# Tuning a minibinder against a Fusarium RanBP2-type domain protein

The starting design is a 68-residue minibinder that lays three strands and their connecting loops against a RanBP2-type domain-containing protein from the Fusarium oxysporum species complex.

Target sequence, possibly one domain of the protein: MPFNTLTPVVRGDHTHWRCCKLINGNICDTKNPMTDKTCSVCGIDRGIRSVALASNEDMLGVLASVDSEGREMWYYSITTNGTS

Starting binder sequence: QKIIDLKNGKRIIELPYNYIYIPDKKGQIMVIGEDKKGKVIRMMIFKNKKLLDASVIDGTLYLVIKDQ

Folding the sequences together gives this model.
Amino acid sequence: MPFNTLTPVVRGDHTHWRCCKLINGNICDTKNPMTDKTCSVCGIDRGIRSVALASNEDMLGVLASVDSEGREMWYYSITTNGTS
Amino acid sequence: QKIIDLKNGKRIIELPYNYIYIPDKKGQIMVIGEDKKGKVIRMMIFKNKKLLDASVIDGTLYLVIKDQ
């Protein structure tokens, strides 16, 4: 540790995000391209806990914070730890 | 956090009760710790695992996982 990077810079392999919104007790779980800030199913802008995905759906990290100006900070894993 | 190997290939991960776990259908499990403002301050990704159980006992979140 520390194998994670907190950054405003979107990684080049970070092509998609997965929506974390609860809808009637179920996680939306919709995969959206990073070019869309709004989930195609639930209509919310991505927020904290949105999962960063590569094109093959590998989890890369998570949206860690969004400031009052909408600036996003992503928390990325930079190494595979021994728990995989 | 604490990781305990069981004899049958299962593992128990011990986390504070307020941690968040996000499994997917690809055998990935993300585990997230947040501060009081809801900012993510800790994150781990487990790959090639299946989540078998999750429970909170005496202020501790226990995840039971196994290799897929």

Target residues are always labelled as such; all others belong to the binder. On strand 3, Ile20, Ile22 and Asp24 rest against target Arg49, Val51 and Met59, respectively. Lys26, in the next loop, and Gln28, on strand 4, engage the target loop from Asn56 to Met59. Met30 covers target Val51, Met59, Gly61 and Val62, while Glu34 pairs with target Arg49. Loop residues Lys39 and Val40 meet the target strand around Ala64, and strand 5 adds contacts through Ile41, Met43, Ile45 and Phe46.

All structures and binding effects described here come from prediction, not from laboratory measurement. Each trial mutates the template, meaning the best design so far.

## Trial 1: F46W

Predicted affinity falls with F46W. On strand 5, Phe46 lies against target Thr83, whereas tryptophan contacts target Gly82 and hydrogen-bonds to its backbone. Asp24 also gains a salt bridge to target Arg18. These added contacts do not explain the decline, and the starting design remains the template.

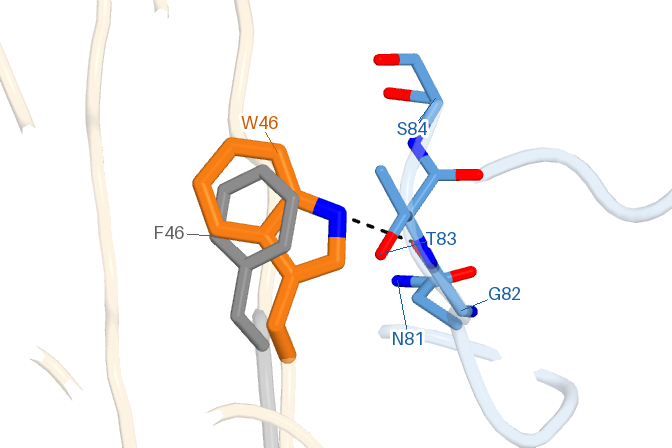
F46W beside target Gly82 and Thr83, with the old side chain gray, the new one orange and target residues blue. Dashes in these pictures mark polar contacts in a single prediction; a bond that most other predictions lack is treated as absent in the text.

## Trial 2: K39W/M43W

Computed binding goes down sharply with K39W/M43W. In the template, Lys39 touches target Ser65, and Met43 fits against target Val62, Tyr75, Tyr76 and Ser77. The variant cannot be placed reliably on the target. Excess bulk is a plausible cause, but either tryptophan could be responsible.

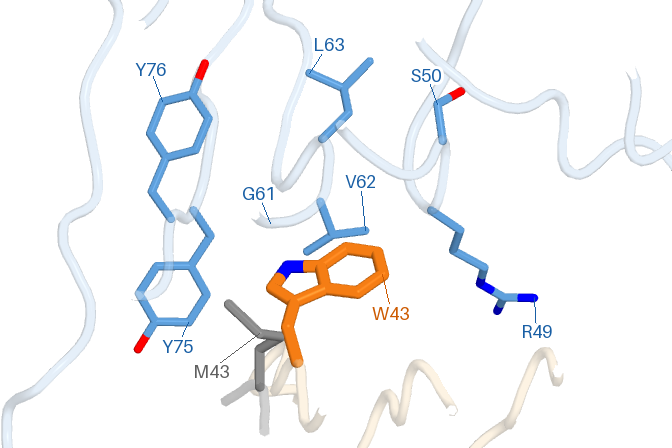
M43W overlaid on the template's pose, near target Val62, Tyr75 and Tyr76.

## Trial 3: I22R/K47R

With I22R/K47R, predicted affinity rises. Ile22 touches only target Val51, but the longer arginine forms a salt bridge with target Asp29, lies against target Cys20 and Ile27, and hydrogen-bonds to the target backbone at Cys19 and Arg49. On strand 5, Lys47 only grazes the target, whereas Arg47 bonds to the backbone of target Met59 and contacts target Asn81.

Arginine's reach and multiple hydrogen-bond donors may help at both sites, though their contributions cannot be separated. Both mutations enter the template.

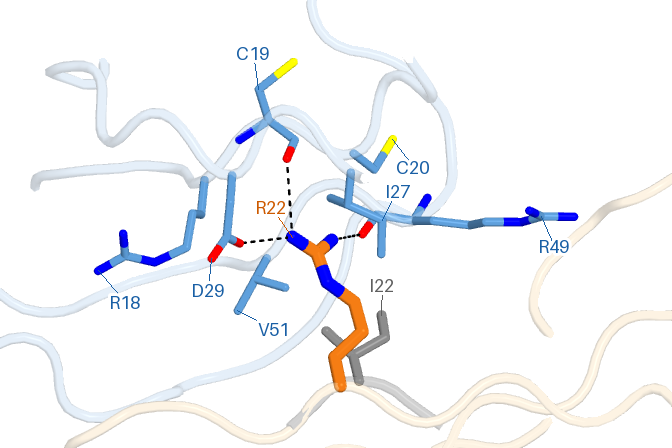
I22R among target Cys19, Cys20, Ile27, Asp29 and Arg49.

## Trial 4: D24H

Predicted affinity decreases with D24H. Histidine keeps the aspartate's contact with target Met59, reaches target Leu53, and hydrogen-bonds to target Arg18 and Glu57. The richer set of contacts does not account for the result. One possibility is that a negative charge near target Arg18 is worth more, even without a steady salt bridge.

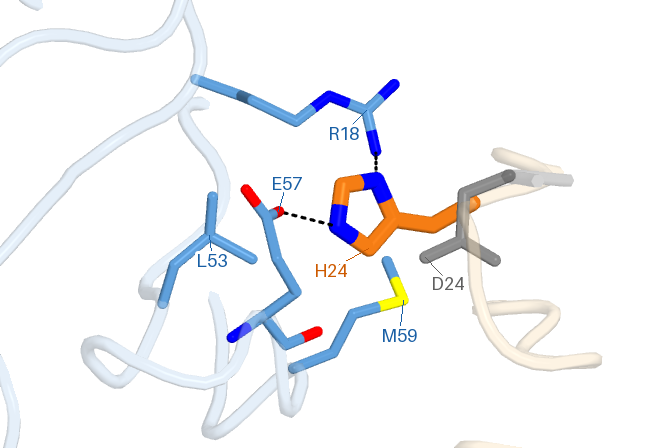
D24H with target Arg18, Leu53, Glu57 and Met59.

## Trial 5: I45M/R47Q

The pair I45M/R47Q sends computed binding down steeply. Like Ile45, the methionine rests on target Met59, and it also reaches target Ser77. Gln47, however, loses the arginine's hydrogen bond to the target Met59 backbone. The cost could come from that lost bond, from replacing a branched, strand-favoring isoleucine with a flexible side chain, or from both.

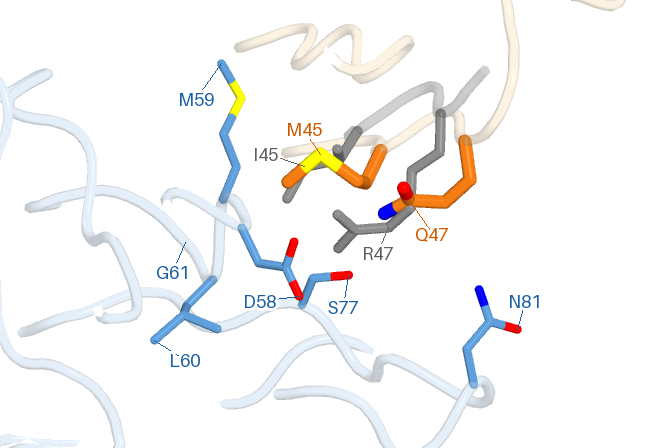
I45M/R47Q near target Met59, Ser77 and Asn81.

## Trial 6: R22L/E34L

Predicted affinity falls under R22L/E34L. Leu22 finds no lasting partner, giving up the arginine's backbone hydrogen bonds and its pairing with target Asp29. Leu34 still touches target Arg49 but cannot form the glutamate's salt bridge. Removing complementary charges probably hurts, although the trial does not show which site matters more.

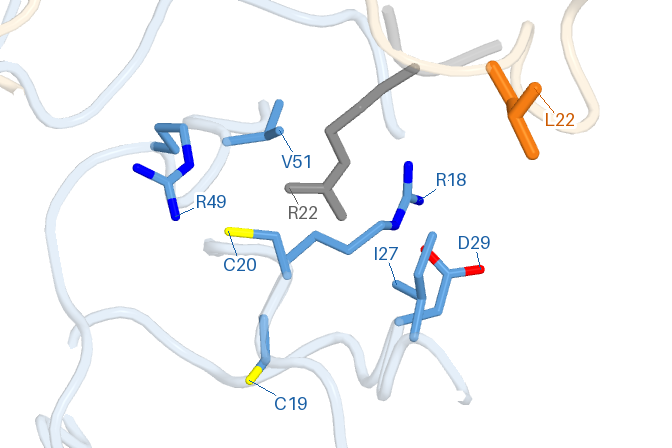
R22L beside target Cys19, Ile27, Asp29 and Arg49.

## Trial 7: Q28L/R42L

Q28L/R42L brings a large decrease in predicted affinity, and no dependable binding arrangement emerges. In the template, Gln28 hydrogen-bonds to the target backbone at Glu57 and Met59, which a leucine side chain cannot do. Arg42, on strand 5, merely brushes target Tyr75. Losing the glutamine is therefore the likelier cause, though it is not tested alone.

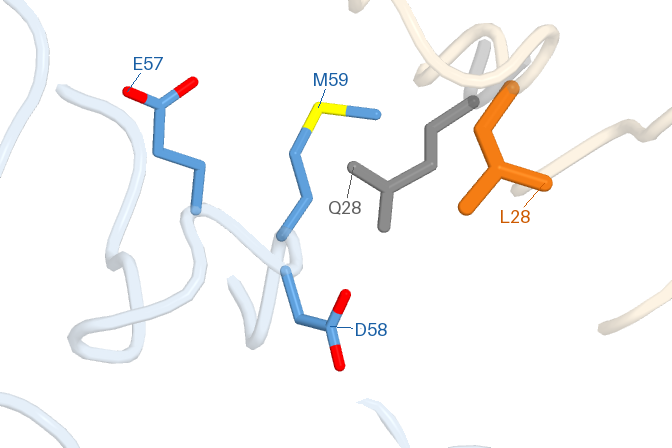
Q28L against target Glu57, Asp58 and Met59.

## Trial 8: K39E

Computed binding is essentially unchanged by K39E. Glutamate lies against target Ser65 just as lysine does, and neighboring Val40 picks up a contact with target Tyr75. Tolerance of a charge reversal suggests that this loop position does not depend on positive charge. The template keeps Lys39.

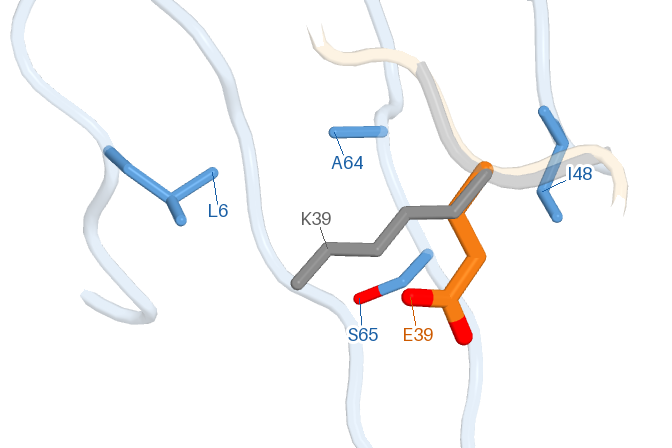
K39E near target Ala64 and Ser65.

## Trial 9: I41L

With I41L, predicted affinity decreases. The backbone of Ile41 hydrogen-bonds to target Tyr75, whereas Leu41 hardly meets that residue. Val40 gains contact with the tyrosine, but packing is lost between Glu34 and target Arg49 and between Lys39 and target Ser65. Isoleucine branches closer to the backbone than leucine and may hold this end of strand 5 in a more suitable shape.

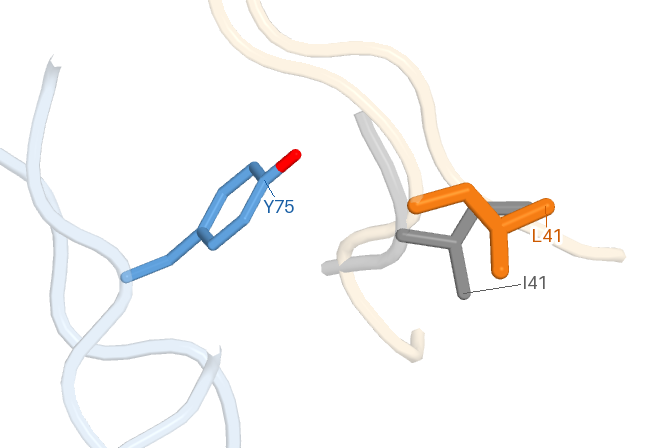
I41L beside target Tyr75.

## Trial 10: R22M/K26R

Predicted affinity holds about level with R22M/K26R. Met22 trades the arginine's polar network for contact with target Val51, which Met30 no longer touches. Arg26 reproduces the lysine's interactions with target Asn56, Glu57 and Asp58. Arg22 thus appears replaceable, at least in this combination, perhaps because nonpolar packing compensates. Neither mutation is carried forward.

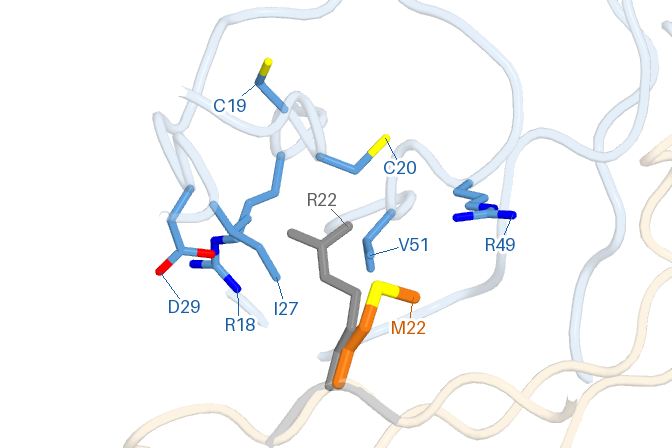
R22M among target Ile27, Asp29, Arg49 and Val51.

## Trial 11: Q28N/M30L

Computed binding goes far down with Q28N/M30L. Asparagine, one carbon shorter than glutamine, loses the hydrogen bonds to the target backbone at Glu57 and Met59. Leu30 keeps most of the methionine's partners but misses target Gly61. The binder also shifts, bringing Tyr19 and Tyr21 onto the target while Ile20 and Arg22 lose contacts. Side-chain reach on strand 4 seems important, at one or both positions.

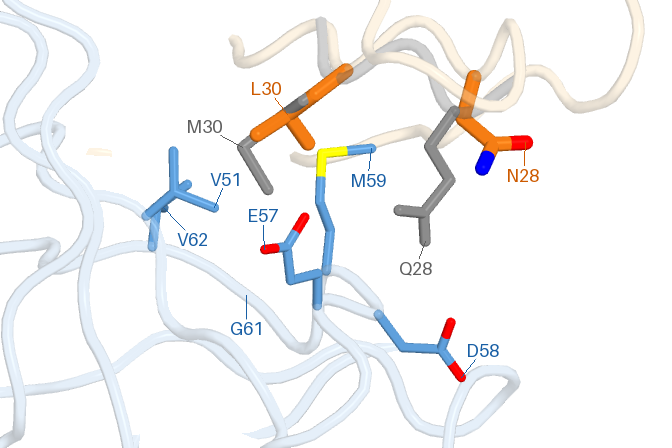
Q28N/M30L facing target Val51, Glu57, Met59, Gly61 and Val62.

## Trial 12: D24A

Predicted affinity falls when D24A is introduced. Alanine loses the aspartate's contact with target Met59, and Lys25 now sits close to target Arg18, bringing two positive charges together. As with histidine, the result fits the idea that Asp24 helps balance charge in this region.

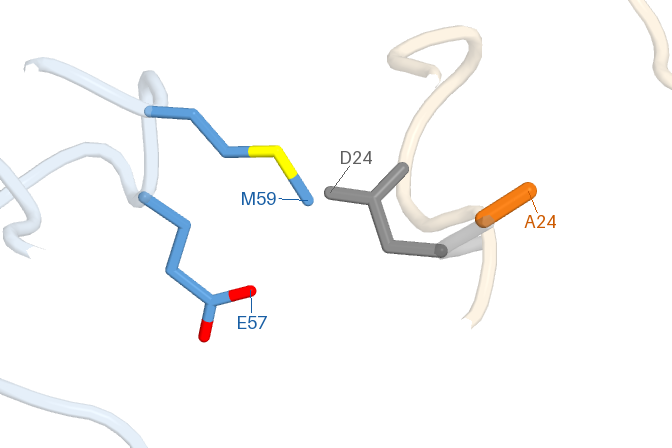
D24A near target Glu57 and Met59.

## Trial 13: K26R/V40L

For K26R/V40L, computed binding goes down. Arg26 again preserves the lysine's contacts. Leu40 still touches target Val62 and Ala64, but the valine's main-chain hydrogen bond to target Ala64 disappears, and Glu34 and Lys39 lose packing. The longer leucine may displace the loop, though neither mutation is isolated.

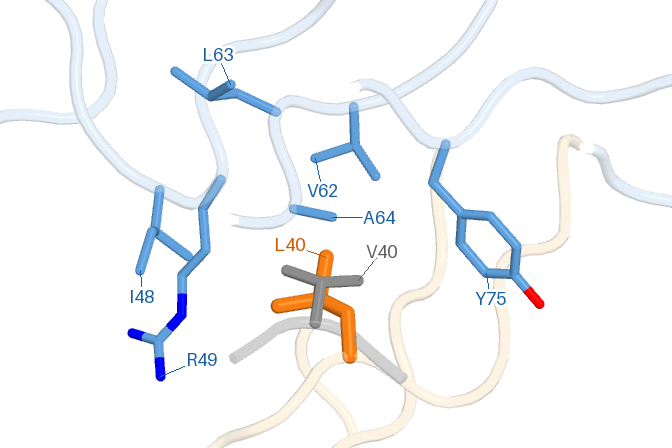
V40L beside target Val62, Ala64 and Tyr75.

## Trial 14: I45K

Predicted affinity falls steeply with I45K. Lysine keeps the contact with target Met59, hydrogen-bonds to its backbone and, along with Arg47, forms a salt bridge to target Asp58. Meanwhile, Lys26 loses its own bridge to that aspartate, and Met30 comes away from target Val51 and Val62. The added charge appears to compete for an occupied partner while disturbing the nonpolar center.

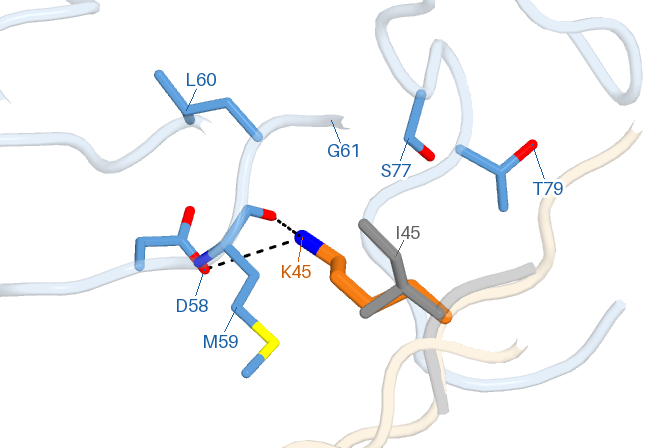
I45K with target Asp58, Met59 and Leu60.

## Trial 15: M43G

Predicted affinity increases with M43G. The methionine's packing against target Val62 and target residues Tyr75 to Ser77 disappears, as do its backbone bond to target Asn4 and the bond from Ile41 to target Tyr75. In exchange, Gly43 makes a main-chain hydrogen bond with target Phe3, which now lies against Met30 and Ile32, and Met44 meets target Met1.

Removing the side chain apparently makes room for the target's N-terminal segment to settle along strand 5. M43G joins the template.

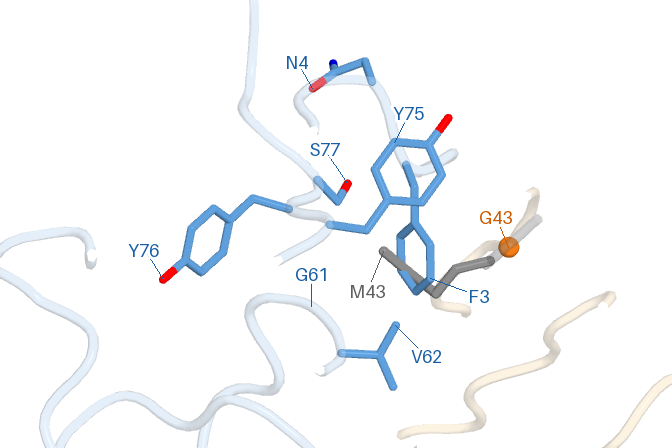
M43G among target Phe3, Asn4, Val62 and Tyr75.

## Trial 16: M30F

M30F drives computed binding down sharply. Phenylalanine touches the same residues as methionine: target Phe3, Val51, Met59, Gly61 and Val62. The differences appear elsewhere, as Tyr19 and Tyr21 gain contacts, Ile20 leaves target Arg49, and Arg22 loses target Ile27 and Asp29. The rigid ring may fit only by forcing the neighboring strand to readjust.

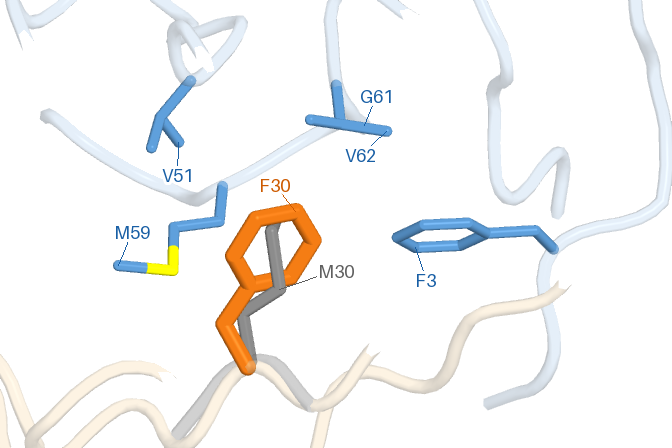
M30F against target Phe3, Val51, Met59, Gly61 and Val62.

## Trial 17: D24Y

A large fall in predicted affinity follows D24Y. Tyrosine retains the contact with target Met59 and hydrogen-bonds to target Arg18, while Lys26 loses its packing on target Glu57. These modest changes do not explain the size of the fall. Like histidine and alanine, tyrosine removes the negative charge, and its bulk may add to the cost.

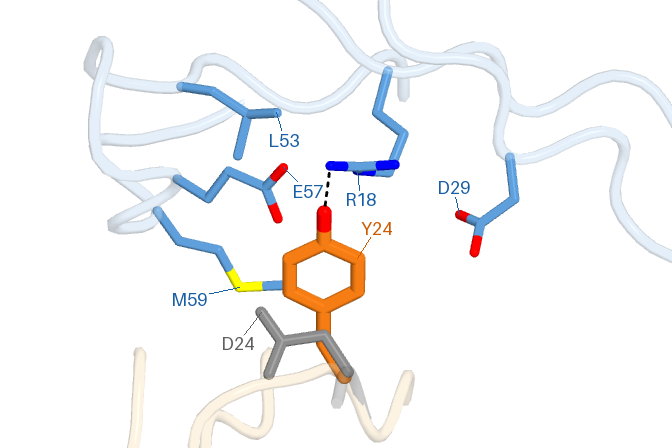
D24Y near target Arg18, Glu57 and Met59.

## Trial 18: K26G/I32T

Predicted affinity decreases greatly with K26G/I32T. Glycine gives up the lysine's hold on target Asn56, Glu57 and Asp58, although Arg47 takes over the salt bridge. On strand 4, Ile32 rests on target Phe3 and Arg49, whereas the smaller, polar threonine only skims the surface. Arg22 also loses target Ile27 and Asp29. Either mutation could be costly, and neither is kept.

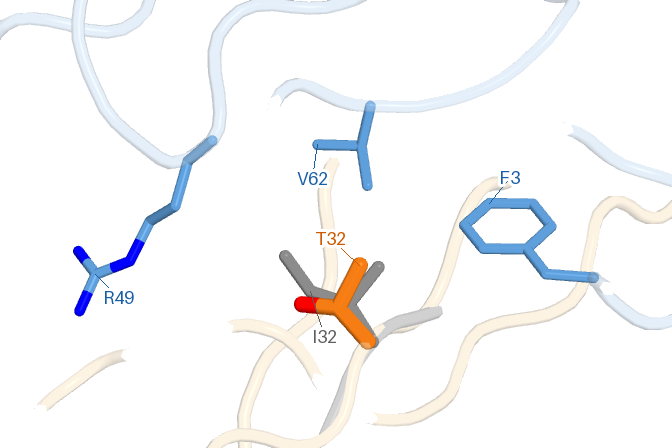
I32T beside target Phe3, Arg49 and Val62.

## What this target wants from a binder

The best design is the template from trial 15, I22R/M43G/K47R, which has higher predicted affinity than the starting design and a confidently modelled interface.

Final binder sequence: QKIIDLKNGKRIIELPYNYIYRPDKKGQIMVIGEDKKGKVIRGMIFRNKKLLDASVIDGTLYLVIKDQ

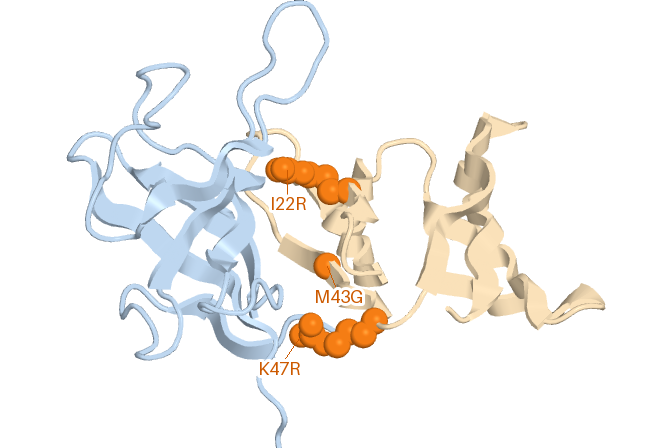
The final complex, with the target pale blue, the binder pale orange and the side chains that differ from the start as orange spheres.

The predictions favor a nonpolar center, with Met30, Ile32 and Ile45 covering the patch around target Phe3, Val51, Met59 and Val62. Flexible methionine suits position 30 better than phenylalanine, and isoleucine suits position 45 far better than lysine. Glycine at position 43 appears to let strand 5 pair with the target's N-terminal backbone.

Around this center, they favor polar side chains with enough reach: Lys26, Gln28 and Arg47 for the target loop from Asn56 to Met59, Arg22 for target Asp29, and Glu34 for target Arg49. These preferences rest on paired mutations, and Met22 together with Arg26 does about as well. Aspartate beats every replacement tried at position 24, while position 39 accepts either charge.

The modelled results argue against leucine in place of Val40 or Ile41, against shortening Gln28 or removing its amide, and against larger aromatic side chains at positions 24, 30 and 46, although the changes at 28 and 40 are never tested alone. They also warn against judging a mutation by its own new contacts, since several variants gain hydrogen bonds or salt bridges and still lose predicted affinity.